User: How can a nanobody grip a surface that mixes small and hydrophobic side chains with charges of both signs? The target is lipoprotein NlpD from Limimaricola cinnabarinus, possibly just one domain of it.

Target: MKAAAAGTVAAITTNTEGIQIVVIRHPDELLTVYTHVVDLAVERGASVSKGQTIGKVKAGSPSLLHFEVRKGMESQDPTNYLP

Starting nanobody: QVQLQESGGGLVAAGGSLRLSCAASGNDSEPVGMGWYRQAPGKERELVASIISDGYIRYADSVKGRFTISRDNAKNTVYLAMASLKPEDTAVYYCAALVFGPPPYDPNTVEGDVYWGQGTQVTVSS

The predicted pose of the binder on its target:
Amino acid sequence: MKAAAAGTVAAITTNTEGIQIVVIRHPDELLTVYTHVVDLAVERGASVSKGQTIGKVKAGSPSLLHFEVRKGMESQDPTNYLP
Amino acid sequence: QVQLQESGGGLVAAGGSLRLSCAASGNDSEPVGMGWYRQAPGKERELVASIISDGYIRYADSVKGRFTISRDNAKNTVYLAMASLKPEDTAVYYCAALVFGPPPYDPNTVEGDVYWGQGTQVTVSS
Repeated sequence: MKAAAAGTVAAITTNTEGIQIVVIRHPDELLTVYTHVVDLAVERGASVSKGQTIGKVKAGSPSLLHFEVRKGMESQDPTNYLP
Repeated sequence: QVQLQESGGGLVAAGGSLRLSCAASGNDSEPVGMGWYRQAPGKERELVASIISDGYIRYADSVKGRFTISRDNAKNTVYLAMASLKPEDTAVYYCAALVFGPPPYDPNTVEGDVYWGQGTQVTVSS
């Protein structure tokens, strides 16, 4: 599991189903969200580079990766921010 | 479900001060972000200030230098200290919290949700 771009780890949390989630903040208030992360290699507040290892994908789960784009706290259409 | 309880609104003369509070409860995980939005009659809701759990703070340009957001990490409570208030600050102020992984859970996605308070009226008289 690798960071999609340079940023700062904004949060590491666990949802009600026990699934571990890493949120990375990027410039222009963009967030990327990485789910099913195990063996974390980063801490909240850490700076990361594009392609930096965040942790491992939990075996038998989706391999990645939920992109969310947020301006402030409001959701944005991610297709406006994808290549 | 996350619930947000706002307090501190009211009527104040121009140049005055107010302090808004918002406490989050009922969530299984700490909100990734909290903040304040406002909506004046006939206008769209706008961001006033936000604070992300890593300590990153953002202000709308119109309130920089006059408003200060802060967060009590132990209580999941966010505050907005408003000083040098102007009539243009008159609006309903809404607390917001960004939470990832609330019910209903989808095992293939974890979308963040924004939870909103009921709103508190701030009225600044000229």

Reply: The site is mostly strands, so a binder must cover nonpolar patches while satisfying nearby charges and backbone groups. All structures and outcomes here are model predictions, untested by experiment. Numbering is sequential along each chain, without an antibody scheme. Edits are always in the binder, and each variant is compared with the working design, the best so far.

User: The binder's Tyr56, in CDR2, lies against target Arg25. What does Y56W do?

Reply: The modelled interaction stays about the same, so the edit is set aside. The larger ring reaches target Glu29 as well as Arg25, without evident benefit.

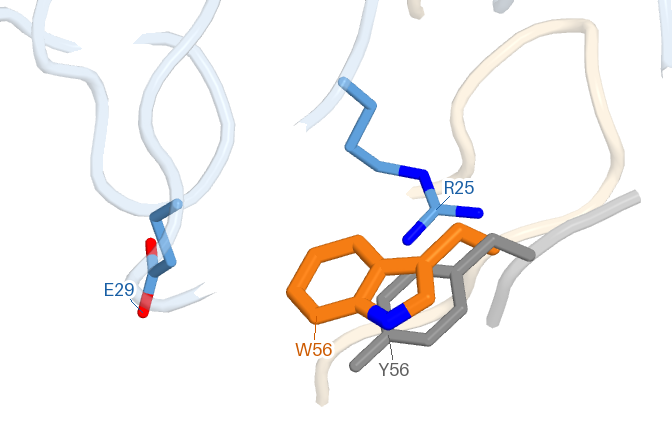
Y56W beside target Arg25 and Glu29, with the old side chain gray, the new one orange and target residues blue. These views use one predicted model apiece and draw its polar contacts as dashes; a bond that most other predictions lack is treated as absent in the text.

User: Gly101 in CDR3 only grazes target Asn15. What about G101E?

Reply: It scores level with the working design and is not kept. Glutamate rests on Asn15 and hydrogen-bonds to target Thr16, perhaps earning only enough to repay the water it displaces.

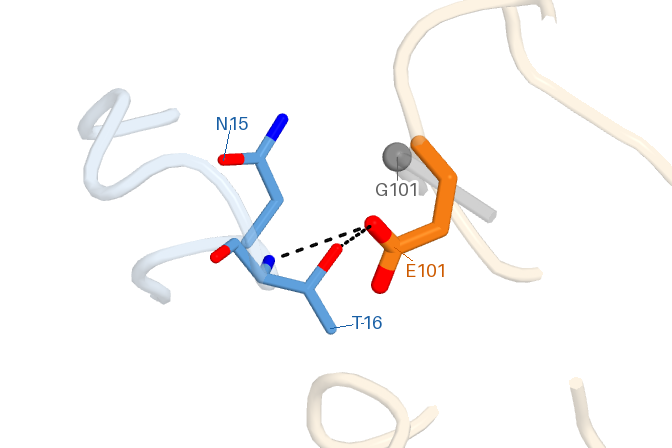
G101E with target Asn15 and Thr16.

User: And I52Y in CDR2, where isoleucine just brushes target Ala10?

Reply: There is no clear predicted change, though tyrosine reaches target Leu31. The starting design stays.

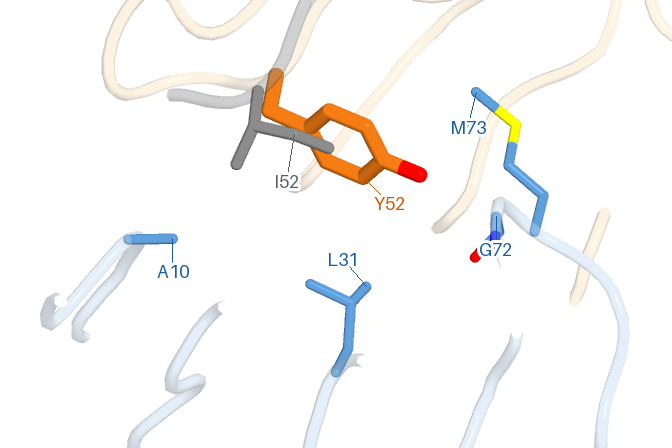
I52Y among target Ala10, Leu31, Gly72 and Met73.

User: Asp28 in CDR1 contacts target Thr16, and Val110 in CDR3 contacts target Ile21 and Thr35. What if D28S and V110I come together?

Reply: The pair scores about the same and is dropped. Its placement on the target is uncertain, so no new contacts can be trusted.

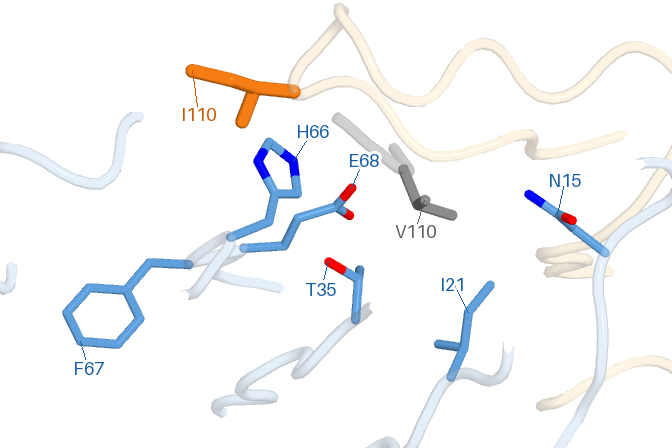
V110I overlaid on the earlier design's pose, near target Ile21, Thr35 and His66.

User: Ser53 in CDR2 hydrogen-bonds to the backbone of target Ala10. How does S53Q fare?

Reply: The modelled interaction gets stronger, and this becomes the working design. Glutamine packs against target Ala11 and Arg44, and hydrogen-bonds to Arg44 and the Ile12 backbone. Its longer reach and an amide that both donates and accepts probably suit this strand edge. Binder Asp54 also gains a backbone-to-backbone bond with Ala10.

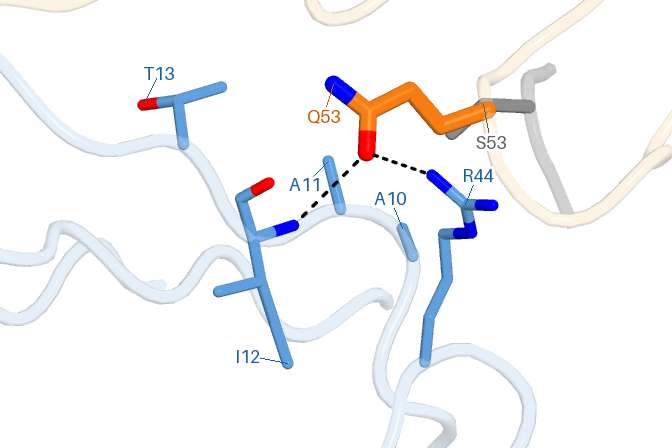
S53Q with target Ala10, Ala11, Ile12 and Arg44.

User: Besides that bond, Asp54 forms a salt bridge with target Arg25. What happens when Q53D and D54Y replace both CDR2 residues?

Reply: That brings a predicted loss, with no reliable pose. Aspartate may be too short to replace glutamine, and tyrosine cannot form the salt bridge, but the effects are inseparable here.

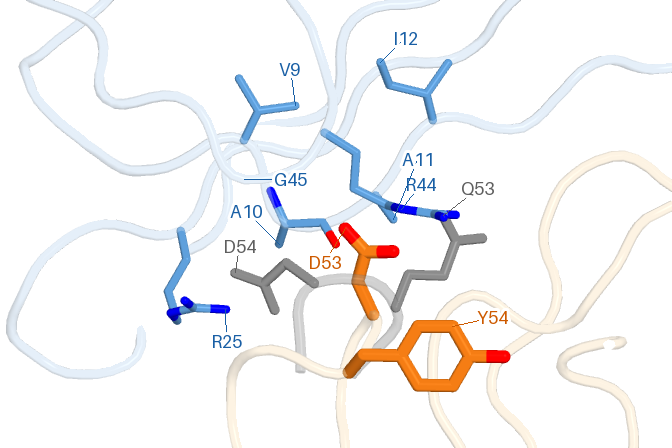
Q53D and D54Y overlaid on the earlier design's pose, near target Ala10, Ile12, Arg25 and Arg44.

User: What about Y56I, at the tyrosine resting on target Arg25?

Reply: It is expected to be a weaker binder, and its pose is unresolved. A branched side chain plausibly covers arginine's flat, charged group less well than an aromatic ring.

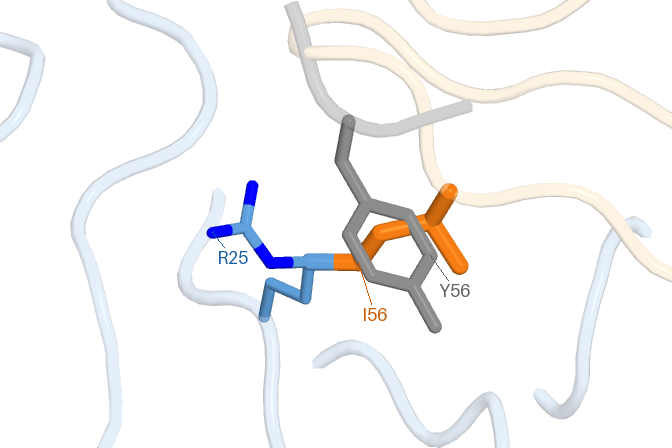
Y56I near target Arg25.

User: Gly33 in CDR1 makes only glancing contact with target Met73. What does G33M do?

Reply: It gives a predicted gain and joins the working design. Methionine settles against target Gly72 and Met73, and binder Ala96 now meets Met73 too. A flexible, nonpolar side chain likely fills space that glycine leaves empty beside this loop.

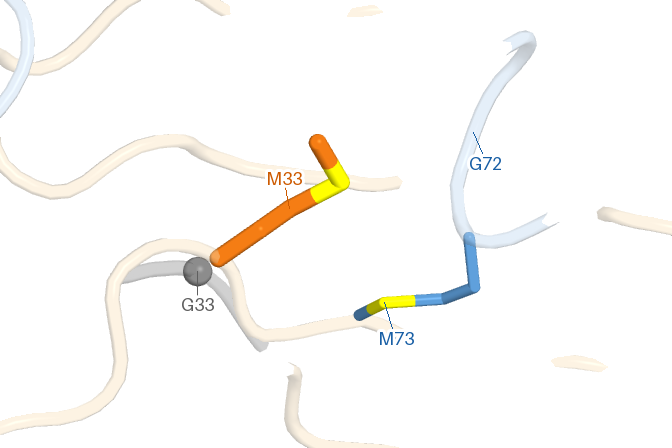
G33M with target Gly72 and Met73.

User: Glu30 in CDR1 salt-bridges target Arg44 and makes a backbone hydrogen bond to target Thr13. Asp54 still pairs with Ala10 and Arg25. What about E30R with D54E?

Reply: The variant scores far below the working design and cannot be placed reliably. Arginine at 30 could repel Arg44, and a longer acid at 54 could misalign the salt bridge; either or both may be responsible.

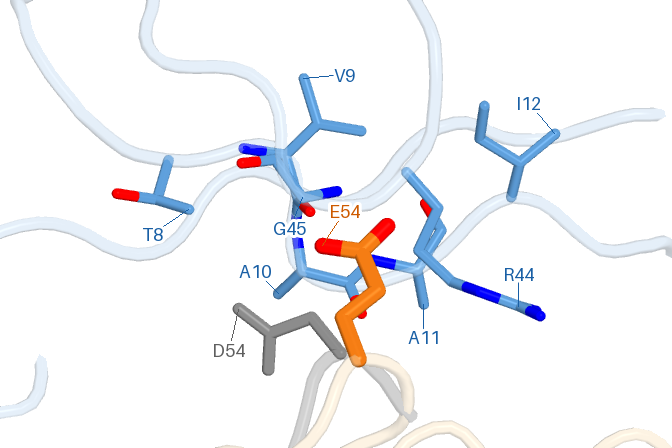
D54E overlaid on the earlier design's pose, near target Ala10, Ala11 and Arg44.

User: Ser50 in CDR2 hardly contacts target Gly72. Does S50Y change things?

Reply: The modelled interaction is essentially unchanged, so serine stays. Tyrosine leans on Gly72 while binder Glu30 loses its bond to Thr13, possibly an even trade.

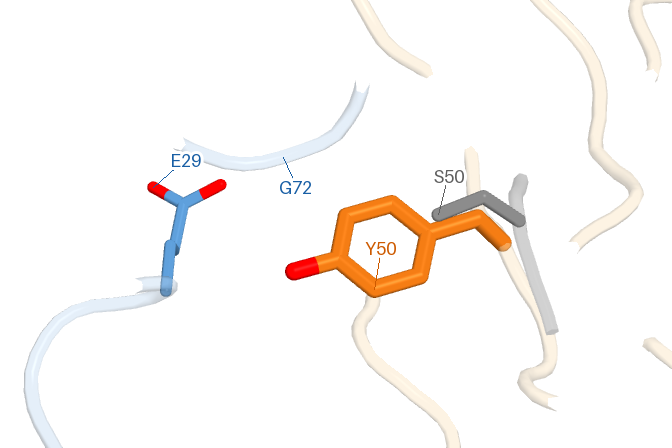
S50Y near target Glu29 and Gly72.

User: Ile52 now sits against target Ala10, and Tyr56 against Arg25. What do I52Y and Y56W do together?

Reply: This variant is expected to be a stronger binder, and both edits carry forward. Tyr52 contacts target Ala10, Arg25, Glu29 and Leu31, hydrogen-bonding to Glu29, while Trp56 covers Arg25 and Glu29. The rings seem to share one charged patch. Each edit alone made little difference in the starting design, so they may cooperate, or depend on the edits kept since.

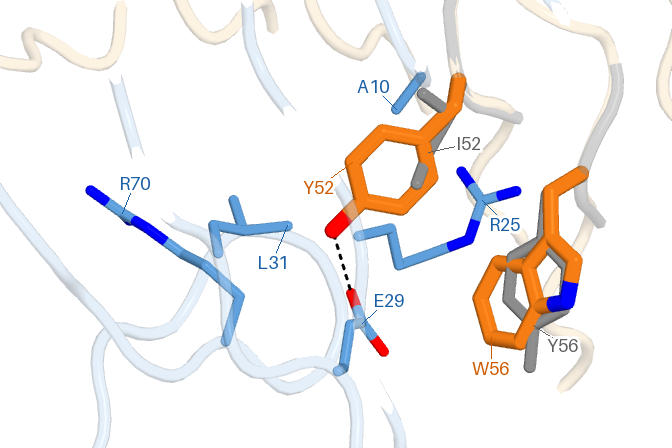
I52Y and Y56W with target Ala10, Arg25, Glu29 and Leu31.

User: Phe100 in CDR3 lies on target Leu31, Val33 and Glu68. What about F100K?

Reply: The modelled interaction gets much weaker, and the binder shifts. Lysine touches target Ile21 and salt-bridges Glu68, but sits near the like charge of target Arg70. The new ion pair apparently cannot compensate for that repulsion and the lost hydrophobic cover.

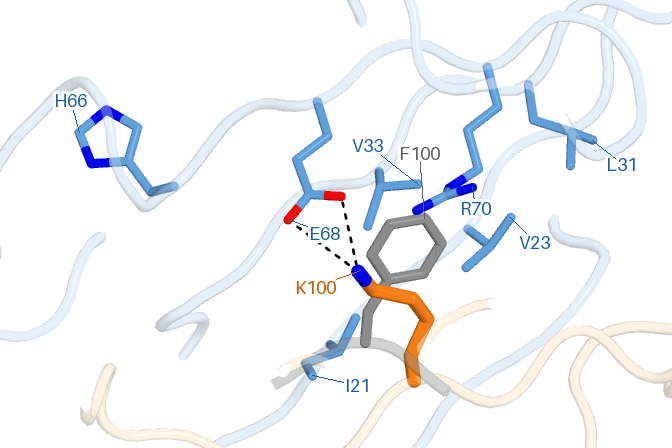
F100K among target Ile21, Leu31, Val33, Glu68 and Arg70.

User: Gln53 bonds to target Ile12 and Arg44, and Trp56 covers Arg25 and Glu29. What if Q53S and W56Y restore the original residues?

Reply: The predicted loss is large. The pose moves, Ser53 bonds only to the Ala10 backbone, Tyr56 touches only Arg25, and binder Tyr52 leaves Ala10. This suggests that the CDR2 residues support one another, though neither reversal is isolated.

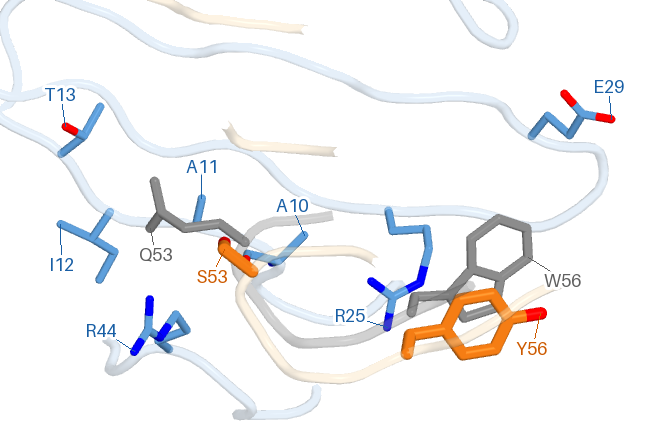
Q53S and W56Y with target Ala10, Ile12, Arg25, Glu29 and Arg44.

User: What about Q53L with D54Q, where Gln53 holds target Ile12 and Arg44, and Asp54 holds Ala10 and Arg25?

Reply: A much weaker binder is expected, with no dependable pose. Leucine's side chain cannot hydrogen-bond and glutamine lacks aspartate's charge, so the pair probably strips polar anchors from both positions.

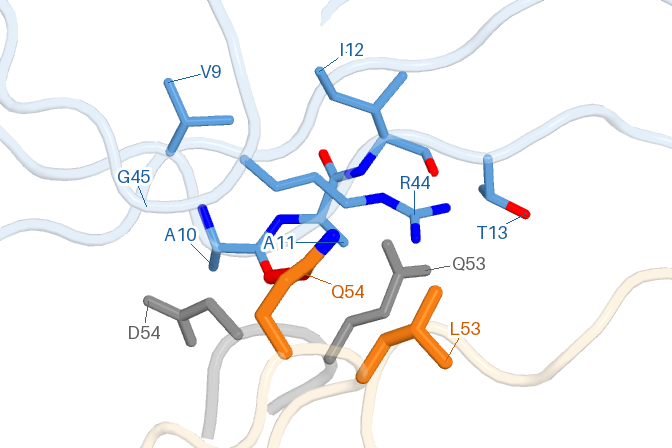
Q53L and D54Q near target Ala10, Ala11, Ile12 and Arg44.

User: And W56S, at the ring covering target Arg25 and Glu29?

Reply: It scores far below the working design. Serine hydrogen-bonds to Arg25, but the pose slips, and binder Tyr52 and Phe100 lose packing against target Glu29 and Leu31, respectively. Together with Y56I, this suggests that the position needs a broad aromatic face.

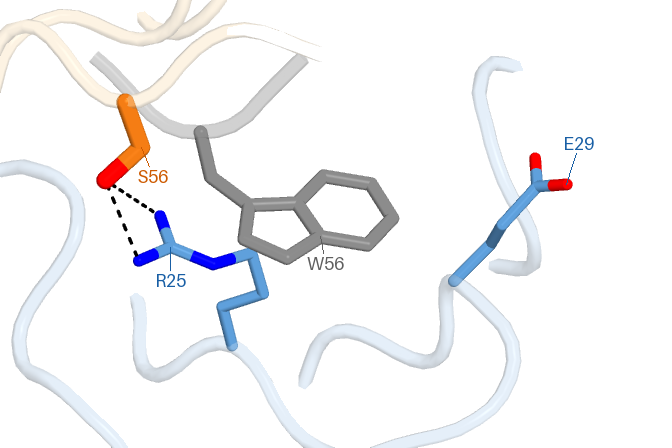
W56S with target Arg25 and Glu29.

User: Ser29 in CDR1 hydrogen-bonds to the backbone of target Thr14, and Gly101 now skims target Ile21. How do S29R and G101E fare together?

Reply: The modelled interaction gets stronger, and both enter the working design. Arg29 hydrogen-bonds to the backbones of target Thr13 and Ile19 and to the Thr13 side chain, while packing against Thr13, Asn15 and Ile21. Its length and multiple donors plausibly suit these strands. Glu101 still only skims Ile21, but S29R never appears alone, so the credit stays with the pair.

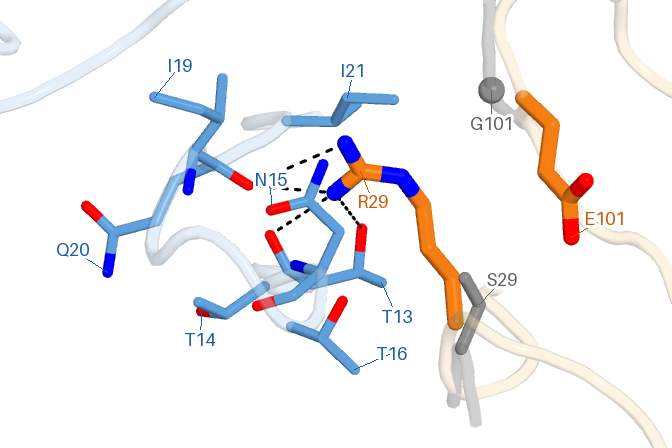
S29R and G101E with target Thr13, Thr14, Asn15, Ile19 and Ile21.

User: Leu98 in CDR3 rests on target Arg70. What does L98W do?

Reply: The result is a large predicted loss. Tryptophan adds contact with target Leu31, yet binder Arg29 loses its bonds to the Thr13 and Ile19 backbones. The extra bulk may disturb how the binder sits, at a cost to CDR1.

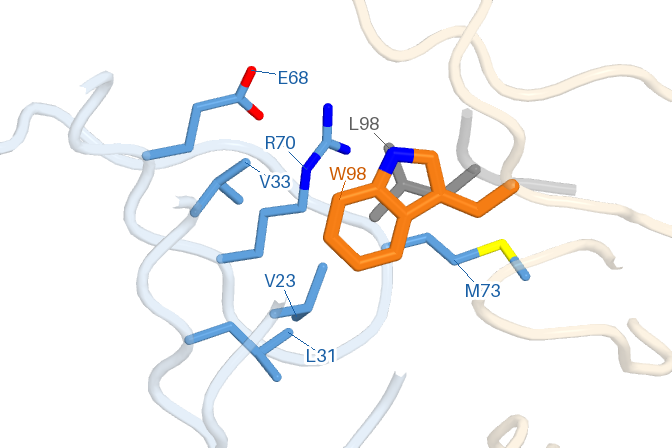
L98W among target Leu31, Glu68, Arg70 and Met73.

User: Which design comes out best overall?

Reply: The one carrying S29R, G33M, I52Y, S53Q, Y56W and G101E. It is expected to be a much stronger binder than the start, and its interface is modelled with confidence.

Final nanobody: QVQLQESGGGLVAAGGSLRLSCAASGNDREPVMMGWYRQAPGKERELVASIYQDGWIRYADSVKGRFTISRDNAKNTVYLAMASLKPEDTAVYYCAALVFEPPPYDPNTVEGDVYWGQGTQVTVSS

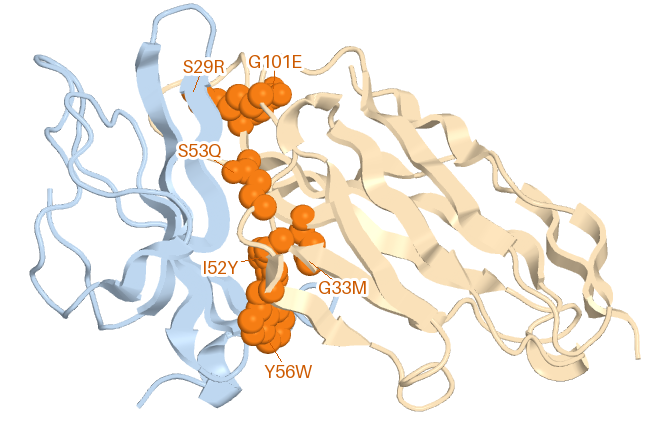
The whole final complex, with the target pale blue, the binder pale orange and side chains that differ from the start as orange spheres.

User: So what does this target want from a binder?

Reply: The predictions favor a CDR2 that combines polar anchors with aromatic cover. Glutamine at 53 reaches the target's Ile12 backbone and Arg44, while tyrosine at 52 and tryptophan at 56 cover target Arg25 and Glu29. Aspartate at 54 pairs with Arg25 and seems worth keeping, although it is only ever changed alongside another residue.

In CDR1, they favor methionine at 33 against target Gly72 and Met73, and a long hydrogen-bond donor, arginine, at 29, accompanied by Glu101 in CDR3. Elsewhere in CDR3, they favor phenylalanine at 100 over the target's Ile21, Val23, Leu31 and Val33, with the modest bulk of leucine at 98.

They argue against lysine at 100, tryptophan at 98, small or branched side chains at 56, and paired edits that remove Asp54 along with Gln53 or Glu30. An added contact appears to help only when the surrounding interface can accommodate it.